The target is an SprT-like family protein from an unclassified Prevotella.

Target sequence: MNKITKEDIRVRYKEYNQLYFGNQLKYCKFSVQKMSWCEGMYTYKKEKDGIIEGRIWLTNDIDWTEETLREVIIHEMIHHYVKTIDRKWGGLFGHGRLFRRQCKRLKRDYGLTIRIHSRLPRINNK

Starting antibody Fv, with heavy and light chains each numbered sequentially: VH: EVQLVESGGGLVKPGGSLKLSCAASGFTFSYYWMSWVRQTPEKRLEWVATIDPGGSDTYYPDSVKGRFTISRDNAKNSLYLQMSSLRSEDTAMYYCARGGSYSSSYPVFEYWGQGTSVTVSS VL: EIVLTQSPALMAASPGEKVTITCSVSLSDDYGDIFWYQQKSETSPKPWIYGTSIPASGVPVRFSGSGSGTSYSLTISSMEAEDAATYYCQQLHDDILTFGGGTKLEIK

Modelled complex:
Amino acid sequence: MNKITKEDIRVRYKEYNQLYFGNQLKYCKFSVQKMSWCEGMYTYKKEKDGIIEGRIWLTNDIDWTEETLREVIIHEMIHHYVKTIDRKWGGLFGHGRLFRRQCKRLKRDYGLTIRIHSRLPRINNK
Amino acid sequence: EVQLVESGGGLVKPGGSLKLSCAASGFTFSYYWMSWVRQTPEKRLEWVATIDPGGSDTYYPDSVKGRFTISRDNAKNSLYLQMSSLRSEDTAMYYCARGGSYSSSYPVFEYWGQGTSVTVSS
Amino acid sequence: EIVLTQSPALMAASPGEKVTITCSVSLSDDYGDIFWYQQKSETSPKPWIYGTSIPASGVPVRFSGSGSGTSYSLTISSMEAEDAATYYCQQLHDDILTFGGGTKLEIK
């Protein structure tokens, strides 16, 4: 169901930034669109002044729950952290050592399990 | 349809240089992680290099680090591998391979070209 | 440092036999997955199994993958002639992509 909006992401981003990232994450943009190849995605653009403008994308063809929203949003927030704080991708294909270090921290400190790859049921189109 | 066409292989002497190219079509090239993977005459598969969608981050195994440079030109839908200080151990079929898009990628080589042959011999 | 050991290197199976190919990894990762590729003569490899256990699109249901830690396997429940190929496992660990040495599977 196309139930989520970019405001739904923004509200949770702010909450999770405070709870799990010490409010360290910088400004980030949000988008919702159908993405058949992934549930969530992180992209970025580097501005001329060196500031990185990140964007978190969520698909609109999943019946999102609070639990799945939290997991996928935090997954993309880790990419944002690594790109803006560490100034790198999180390693090869984006899921290397730097990404996994954040996964380990979140598990250790908050009991959160953030999957490297997820497969959530898609809403039927018919 | 996804197509990857490699070129630039050939015979080269040890210590020499060679530049491989890969022409991509059938997808938005700038969205994808791209790689070079080689297959030796003994049929072993060896990862050679990977570059992110934007072209700024590159990754190599120790065996080629410092000798090989992966690059891309997103305006031309092209991937390159500049090889230098070539050794007999670099003799292989070199494949251009596409990974996933942005942060949504499995660490897997999803599409492969047909390869270009490189032989390093006296 | 990182080594993926496939066993056996070479085997043959008759139609209908169950086939099991193993991949042992020297370093495991809490979030590590094994990927399998199939390669037939004179062609490039194709992804076959994703994330240890998920068949790629078009892979027959007779193929399955399993494993965890340092030990993984690819199983064909009932061998078919078209399954004759070389199978490679792959791991990503600490920004290094490593392939196994391959298992050549022939039809008897």
């Amino acid at each position: 169901m196309n139930k989520i909006t970019k405001e739904d992401i923004r509200v949770r981003y702010k909450e999770y930034n405070q709870l799990y990232f010490g409010n360290q994450l910088k400004y980030c943009k949000f988008s919702v669109q159908k993405m058949s190849w992934c549930e969530g995605m992180y992209t970025y653009k580097k501005e001329k002044d060196g500031i990185i403008e990140g964007r978190i994308w969520l698909t609109n063809d999943i019946d999102w729950t609070e639990e799945t929203l939290r997991e996928v949003i935090i997954h993309e927030m880790i990419h944002h952290y690594v790109k803006t704080i560490d100034r790198k991708w999180g390693g090869l294909f984006g899921h290397g050592r730097l990404f996994r270090r954040q996964c380990k921290r979140l598990k250790r400190d908050y009991g959160l399990t953030i999957r490297i790859h997820s497969r959530l049921p898609r809403i039927n189109n018919k | 349809e996804v197509q990857l066409v490699e070129s630039g292989g050939g015979l080269v002497k040890p210590g020499g240089s060679l530049k491989l190219s890969c022409a991509a079509s059938g997808f938005t090239f700038s969205y994808y992680w791209m790689s070079w993977v080689r297959q030796t005459p003994e049929k072993r598969l060896e990862w050679v290099a990977t570059i992110d969608p934007g072209g700024s981050d590159t990754y190599y195994p120790d065996s080629v680090k410092g000798r090989f440079t992966i690059s891309r030109d997103n305006a031309k839908n092209s991937l390159y591998l500049q090889m230098s200080s070539l050794r007999s151990e670099d003799t292989a079929m070199y494949y251009c391979a596409r990974g996933g898009s942005y942060s949504s990628s499995y660490p897997v080589f999803e599409y492969w070209g047909q390869g270009t042959s490189v032989t390093v011999s006296s | 440092e990182i080594v993926l050991t496939q066993s056996p290197a070479l085997m043959a199976a008759s139609p209908g036999e169950k086939v099991t190919i193993t991949c042992s990894v020297s370093l495991s990762d809490d979030y590590g997955d094994i990927f399998w590729y199939q390669q037939k003569s004179e062609t490039s490899p194709k992804p076959w199994i994703y994330g240890t256990s998920i068949p790629a699109s078009g892979v027959p249901v007779r193929f399955s993958g399993s494993g965890s830690g340092t030990s993984y396997s690819l199983t064909i429940s009932s061998m078919e002639a078209e399954d004759a190929a070389t199978y490679y496992c792959q791991q990503l660990h600490d920004d290094i992509l490593t392939f196994g040495g391959g298992t050549k599977l022939e039809i008897k």

All the structures and outcomes here are computed predictions, and none comes from an experiment.

The first step swaps heavy serine 101 to tryptophan, heavy phenylalanine 109 to aspartate and light aspartate 95 to glycine. The result is a poorer predicted binder, and the starting design remains the running best. There, heavy Ser101 hydrogen-bonds to target Trp37, heavy Phe109 grazes target Phe93, and light Asp95 lies against target Gly91 and Leu92, bonding to the leucine's backbone. The variant has no reliable placement on the target, so added bulk, a new charge and a lost bond are all suspects.

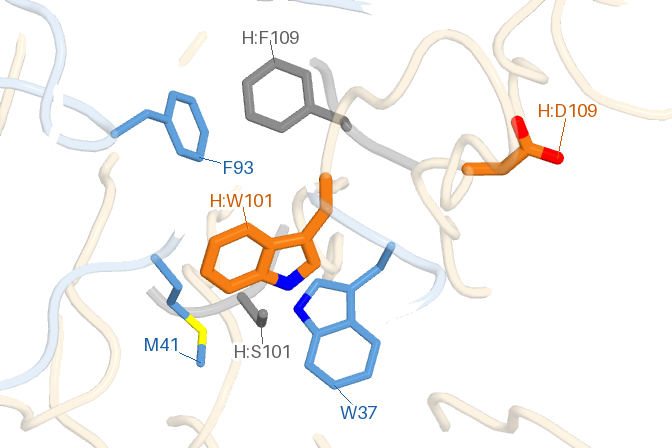
Heavy Ser101 to Trp and Phe109 to Asp, overlaid on the earlier pose near target Trp37, Met41 and Phe93, with old side chains gray, new ones orange and target residues blue. In every panel, a dashed line is a polar contact in that particular model; the text goes by what most predictions agree on, which may be fewer bonds.

Next come heavy glycine 99 to phenylalanine, heavy valine 108 to methionine and light leucine 97 to methionine. Together they are predicted to diminish binding and are dropped. The original heavy residues only brush target Phe93, while light Leu97 rests on target Leu92. The variant's position is again uncertain. Larger side chains may crowd this hydrophobic patch, though no one swap can be blamed.

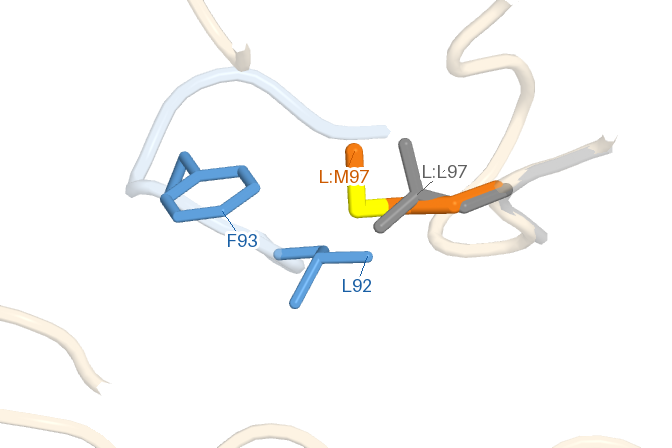
Light Leu97 to Met, overlaid on the earlier pose beside target Leu92 and Phe93.

Swapping heavy serine 104 to asparagine and heavy valine 108 to isoleucine leaves predicted binding about the same. In the third heavy loop, CDR-H3, Asn104 sits against target Cys38 as serine does, and Ile108 makes the same faint contact with target Phe93 as valine. The extra atoms find nothing new to do, and neither swap is kept.

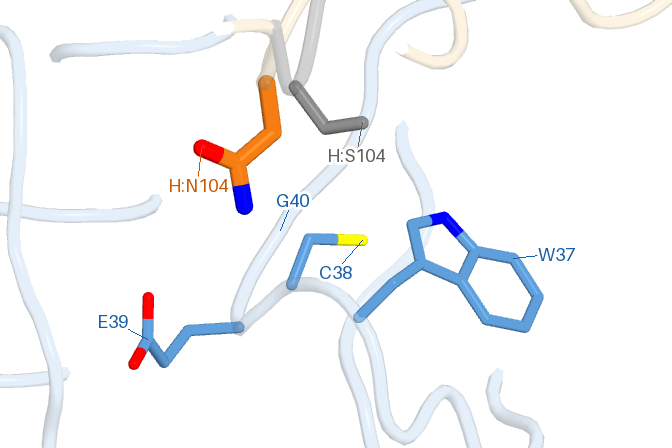
Heavy Ser104 to Asn, near target Trp37, Cys38, Glu39 and Gly40.

Heavy tyrosine 106 to phenylalanine, paired with light aspartate 94 to serine, also makes little predicted difference. Either ring packs against target His117, and neither residue at light 94 holds a steady contact. A hydrogen bond appears between heavy Ser56 and target Tyr44, but the running best stands.

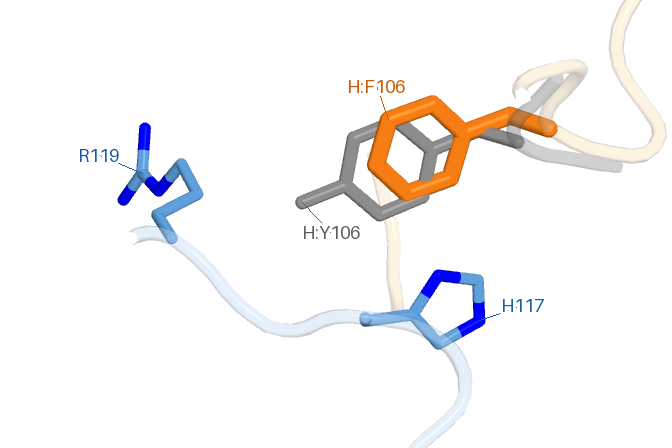
Heavy Tyr106 to Phe, beside target His117 and Arg119.

The following step tests heavy tyrosine 106 to phenylalanine alone, and predicted binding is essentially unchanged. The ring keeps target His117 and reaches Arg119, suggesting that the hydroxyl is dispensable. Elsewhere, the heavy Ser105 backbone bonds to target His95, and light Asp30 and Asp94 form salt bridges with target Lys104 and Arg97. These additions bring no clear benefit, and tyrosine stays.

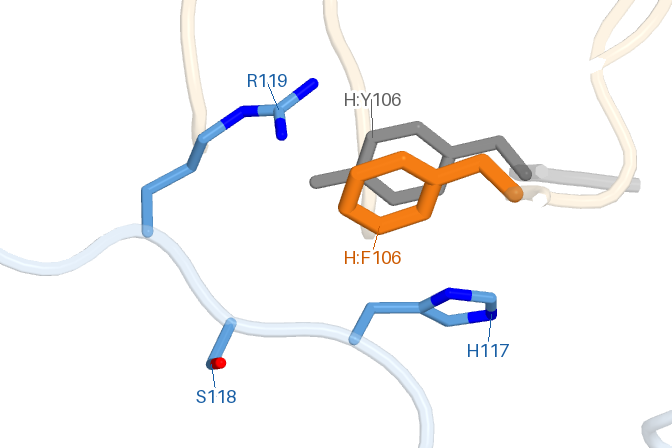
Heavy Tyr106 to Phe, with target His117, Ser118 and Arg119.

With heavy tyrosine 106 to lysine, the design is again a comparable predicted binder, and the swap is set aside. Lysine lies against target His117 just as the rings do. This contact seems to need only some side-chain surface, which lysine's long carbon stretch can supply.

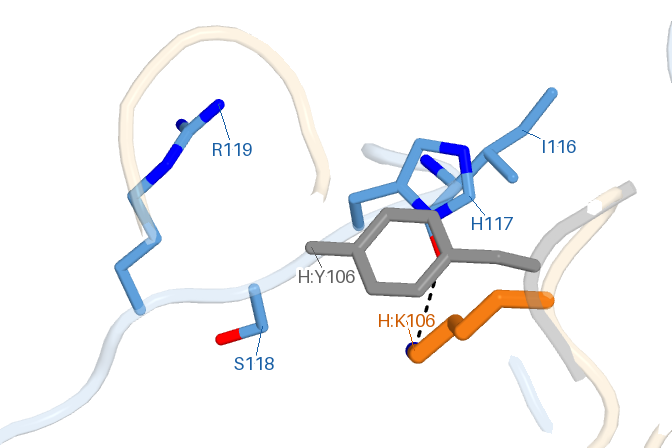
Heavy Tyr106 to Lys, near target Ile116, His117, Ser118 and Arg119.

Heavy tyrosine 32 to phenylalanine and heavy serine 104 to glycine come next. This is a far better predicted binder and becomes the running best. In CDR-H1, Tyr32 has no steady contact, whereas Phe32 packs against target Trp37, joined by heavy Tyr31. Gly104 gives up serine's contact with target Cys38 and lightly touches His75, His95, Ile116 and His117. Heavy Ser103 gains a hydrogen bond to the backbone of target Gly40, and heavy Ser56 one to target Tyr44.

The less polar ring may suit the tryptophan, while glycine, which can bend in ways serine and asparagine cannot, may let CDR-H3 settle differently. Because the swaps arrive together, they share the credit.

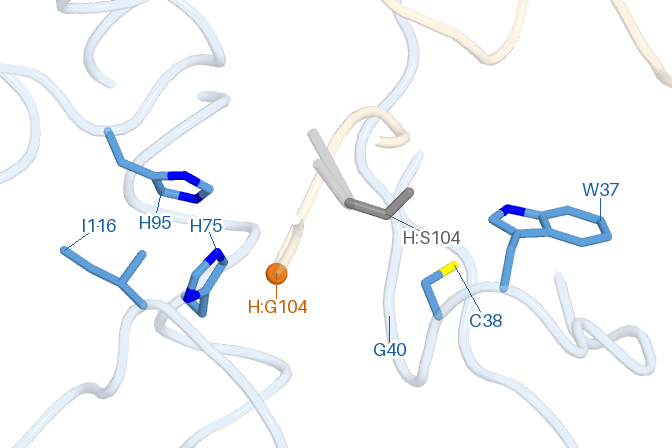
Heavy Ser104 to Gly, among target Trp37, Cys38, Gly40, His75, His95 and Ile116.

Changing heavy proline 107 to tyrosine has little effect on predicted binding and is not carried forward. Proline packs against target Phe93, but tyrosine finds no steady partner, and heavy Tyr106 loses target His117. Meanwhile heavy Thr50 picks up Phe93 and light Phe35 picks up His117, which may make up for the losses.

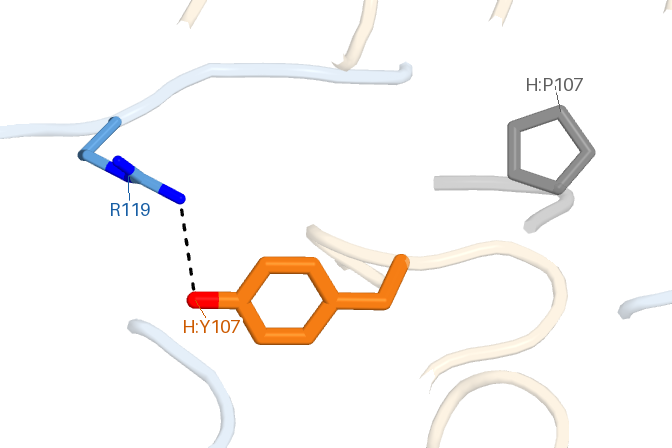
Heavy Pro107 to Tyr near target Arg119, with the old binder overlaid on the new pose.

In CDR-H2, heavy aspartate 57 to methionine gives a similar predicted binder, so the running best holds. Aspartate forms a salt bridge with target Lys83 and leans on Trp89, and methionine keeps only the tryptophan contact. Heavy Ser56 trades its bond to target Tyr44 for contact with Trp89, and heavy Pro107 gains target His117. Hydrophobic packing may be offsetting the missing charge.

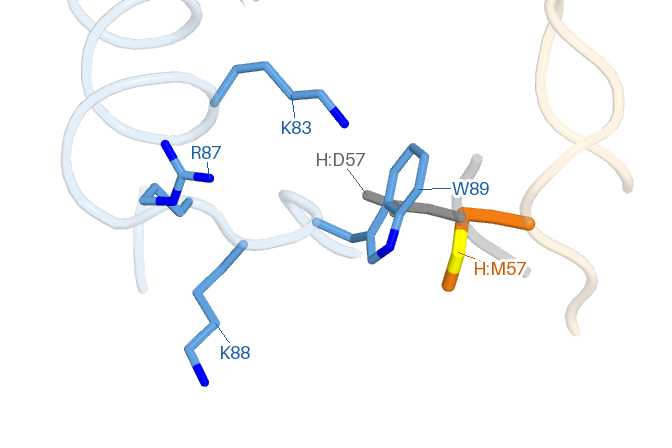
Heavy Asp57 to Met, beside target Lys83, Arg87, Lys88 and Trp89.

The next step combines heavy aspartate 57 to glutamate, heavy threonine 58 to lysine and heavy serine 101 to glycine. It is predicted to boost binding, and all three swaps enter the running best. Glutamate, one carbon longer, keeps the salt bridge with target Lys83 and the packing on Trp89, while also touching Lys88 and bonding to the Trp89 backbone. Heavy 58 has no steady contact before or after.

At heavy 101, glancing contacts shift from target Trp37 and Cys38 to His79, Phe93 and His95. Neighboring heavy Tyr102 moves from target Tyr42 and Thr43 onto Trp37 and Cys38. Heavy Thr50 also gains target Phe93, while heavy Ser56 loses its bond to Tyr44. Longer reach and a more pliable loop are both plausible causes, and this step cannot separate them.

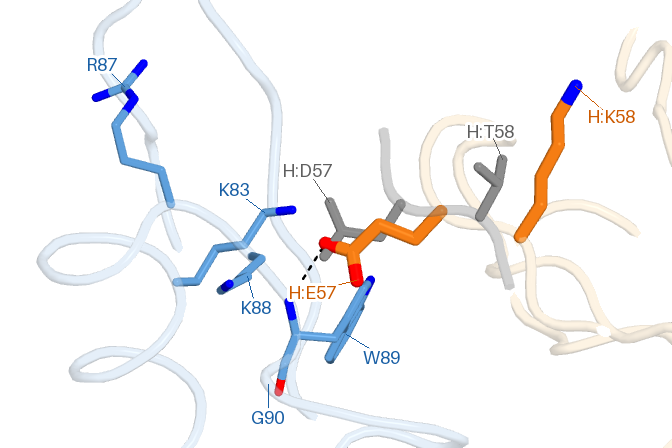
Heavy Asp57 to Glu and Thr58 to Lys, near target Lys83, Arg87, Lys88, Trp89 and Gly90.

Heavy glycine 54 to asparagine, made on its own, yields a better predicted binder and the new running best. Glycine has no steady contact at this spot in CDR-H2, whereas asparagine hydrogen-bonds to the backbone of target Tyr44. Its neutral amide can both donate and accept hydrogen bonds, which suits an exposed stretch of strand. That added bond is the likely source of the gain.

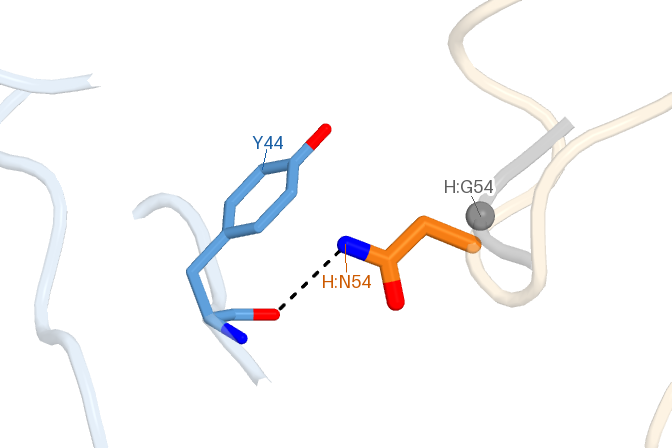
Heavy Gly54 to Asn, next to target Tyr44.

Taking heavy asparagine 54 to aspartate along with light leucine 92 to glycine is predicted to diminish binding, and both swaps are discarded. Aspartate touches target Tyr44 but loses the backbone bond, perhaps because its side chain cannot donate a hydrogen. In CDR-L3, glycine removes the leucine that packs against the target's own Leu92. Light Asp95 also lets go of target Gly91 and the Leu92 backbone, and heavy Ser103 loses its backbone bond with target Glu39. Either swap could account for the decline.

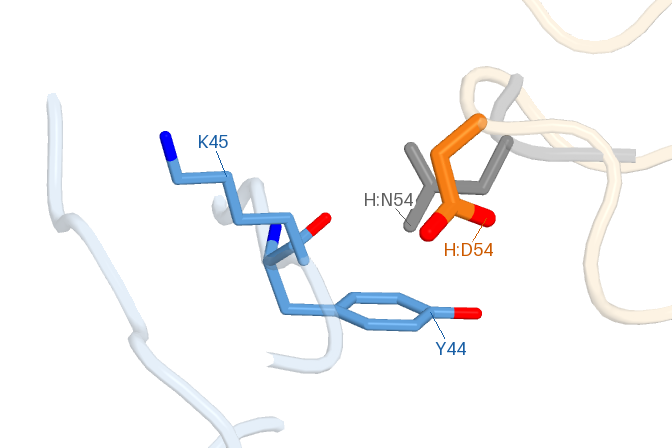
Heavy Asn54 to Asp, beside target Tyr44 and Lys45.

Another step swaps heavy tyrosine 31 to methionine, heavy serine 56 to methionine and heavy glutamate 57 to glutamine. The variant is a poorer predicted binder and is not kept. Met31 holds target Met41 but exchanges Trp37 for Trp57, and Met56 packs against target Trp89, which serine only skims. Gln57 stays on Trp89 but loses both the Lys83 salt bridge and glutamate's bond to the target backbone, which in the running best is at Gly90.

Heavy Tyr59 also loses its bond to target Gly91, and light Asp94 its salt bridge with target Arg97. New contacts with target Tyr44, Glu76 and Arg119 evidently do not compensate. Since methionine at heavy 57 is tolerated earlier, the lost charge there may be only part of the explanation.

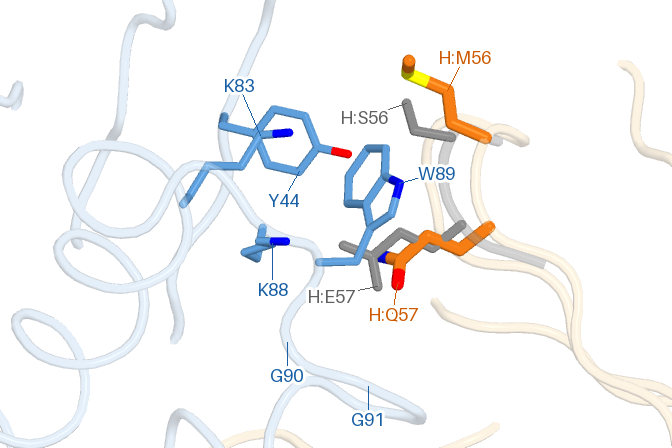
Heavy Glu57 to Gln and Ser56 to Met, near target Tyr44, Lys83, Lys88, Trp89, Gly90 and Gly91.

For heavy serine 35 to aspartate, predicted binding holds about level, and serine stays. Both residues merely graze target Phe93, which offers a charge no partner. The heavy Gly101 backbone gains a bond to target His95 and light Asp29 a salt bridge with target Arg100, without a clear payoff.

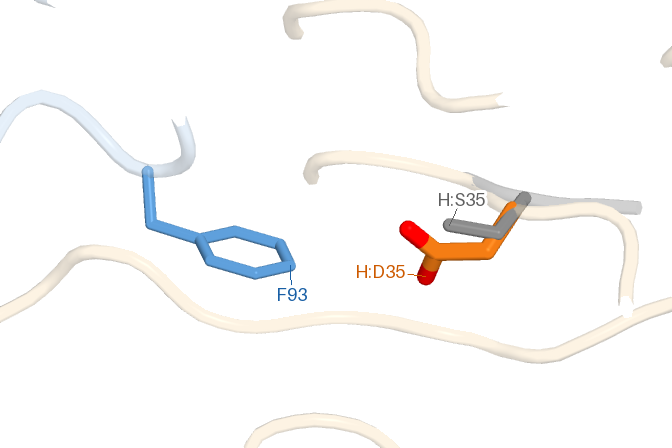
Heavy Ser35 to Asp, near target Phe93.

Heavy glycine 99 to alanine with light tyrosine 31 to glutamine is likewise neutral for predicted binding, and neither is adopted. Alanine's methyl group firms up the contact with target Phe93, so there is room for a small addition here. In CDR-L1, glutamine keeps target Ile116 but gives up tyrosine's packing on Arg100. Other contacts reshuffle, with light Leu92 replacing heavy Thr50 against Phe93, and gains and losses may cancel.

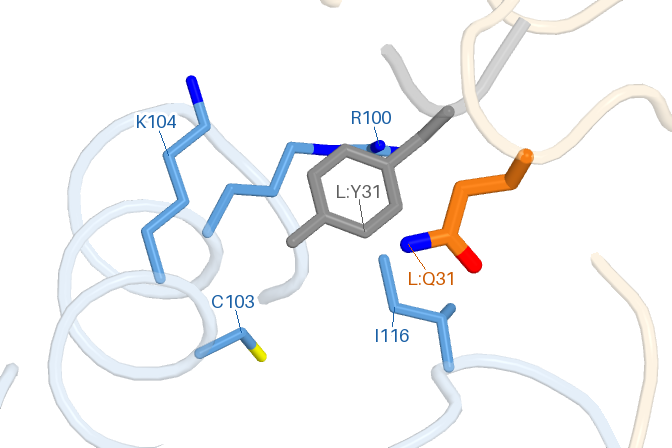
Light Tyr31 to Gln, with target Arg100, Cys103, Lys104 and Ile116.

Swapping heavy glycine 104 to serine and heavy serine 105 to histidine is predicted to diminish binding, so the running best stands. Where glycine makes only light contact, Ser104 bonds to target Glu39 and pairs its backbone with Ile116, His117 and Ser118. His105 trades serine's backbone bond to target His117 for a bond to Glu39 and packing against Glu39, Ser118 and Arg119. However, heavy Ser103 loses its backbone pairing with target Glu39 and Gly40, and heavy Tyr102 loses target Cys38. The larger residues may pull the loop out of a more useful arrangement, though their separate effects are unknown.

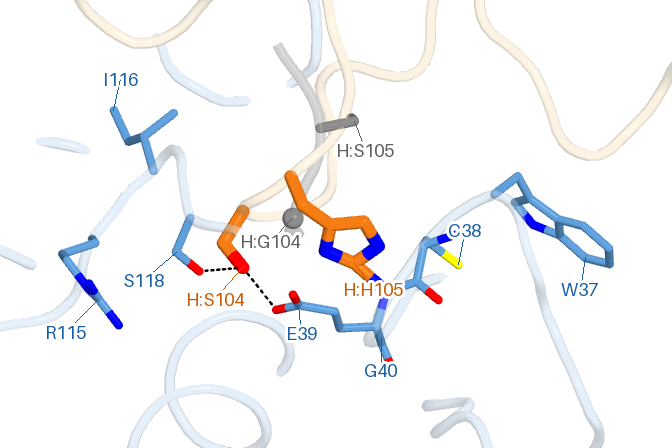
Heavy Ser105 to His and Gly104 to Ser, among target Trp37, Cys38, Glu39, Gly40, Arg115, Ile116 and Ser118.

The best design overall carries heavy Phe32, Asn54, Glu57, Lys58, Gly101 and Gly104, with the light chain unchanged. It is a far better predicted binder than the start, and its interface is modelled with confidence.

Final sequence: VH: EVQLVESGGGLVKPGGSLKLSCAASGFTFSYFWMSWVRQTPEKRLEWVATIDPNGSEKYYPDSVKGRFTISRDNAKNSLYLQMSSLRSEDTAMYYCARGGGYSGSYPVFEYWGQGTSVTVSS VL: EIVLTQSPALMAASPGEKVTITCSVSLSDDYGDIFWYQQKSETSPKPWIYGTSIPASGVPVRFSGSGSGTSYSLTISSMEAEDAATYYCQQLHDDILTFGGGTKLEIK

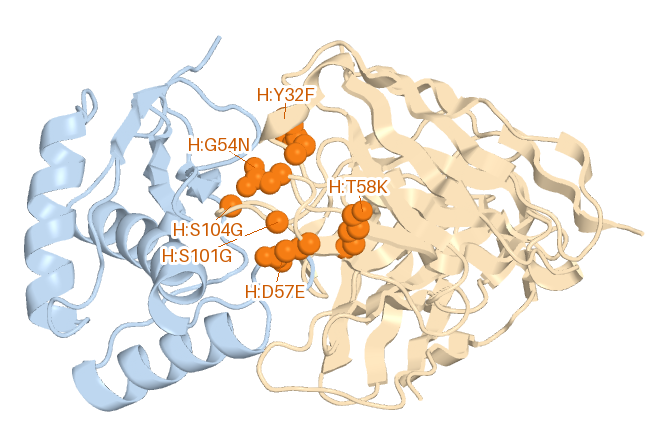
The final complex, with the target pale blue, the binder pale orange and side chains that differ from the start as orange spheres.

Against this target, the predictions favor surrounding its Leu92 and Phe93 with mostly hydrophobic side chains: heavy Trp33, Trp47, Thr50, Tyr59 and Pro107, and light Leu92 and Leu97. They also favor aromatic rings at heavy 31, 32 and 102 around target Trp37, and glycines at heavy 101 and 104 in a loop that pairs heavy Ser103 with the backbone of target Glu39 and Gly40. Most of these preferences rest on modelled contacts or combined swaps.

The clearest single preference is asparagine at heavy 54, reaching the backbone of target Tyr44. Glutamate at heavy 57 suits target Lys83 and the loop around Trp89, and light Asp95 holds the backbone of target Leu92. Light Asp30 and Asp94 complement target Lys104, Arg97 and Arg100, though extra salt bridges there bring no clear predicted gain. Heavy 106 accepts either a ring or a lysine.

The predictions lean against combinations that put bulky residues at heavy 99, 101 or 105, or that strip light 92 or 95 down to glycine. They also discourage trading away the backbone hydrogen bonds of heavy Asn54, Glu57 and Ser103, even when new contacts appear in return.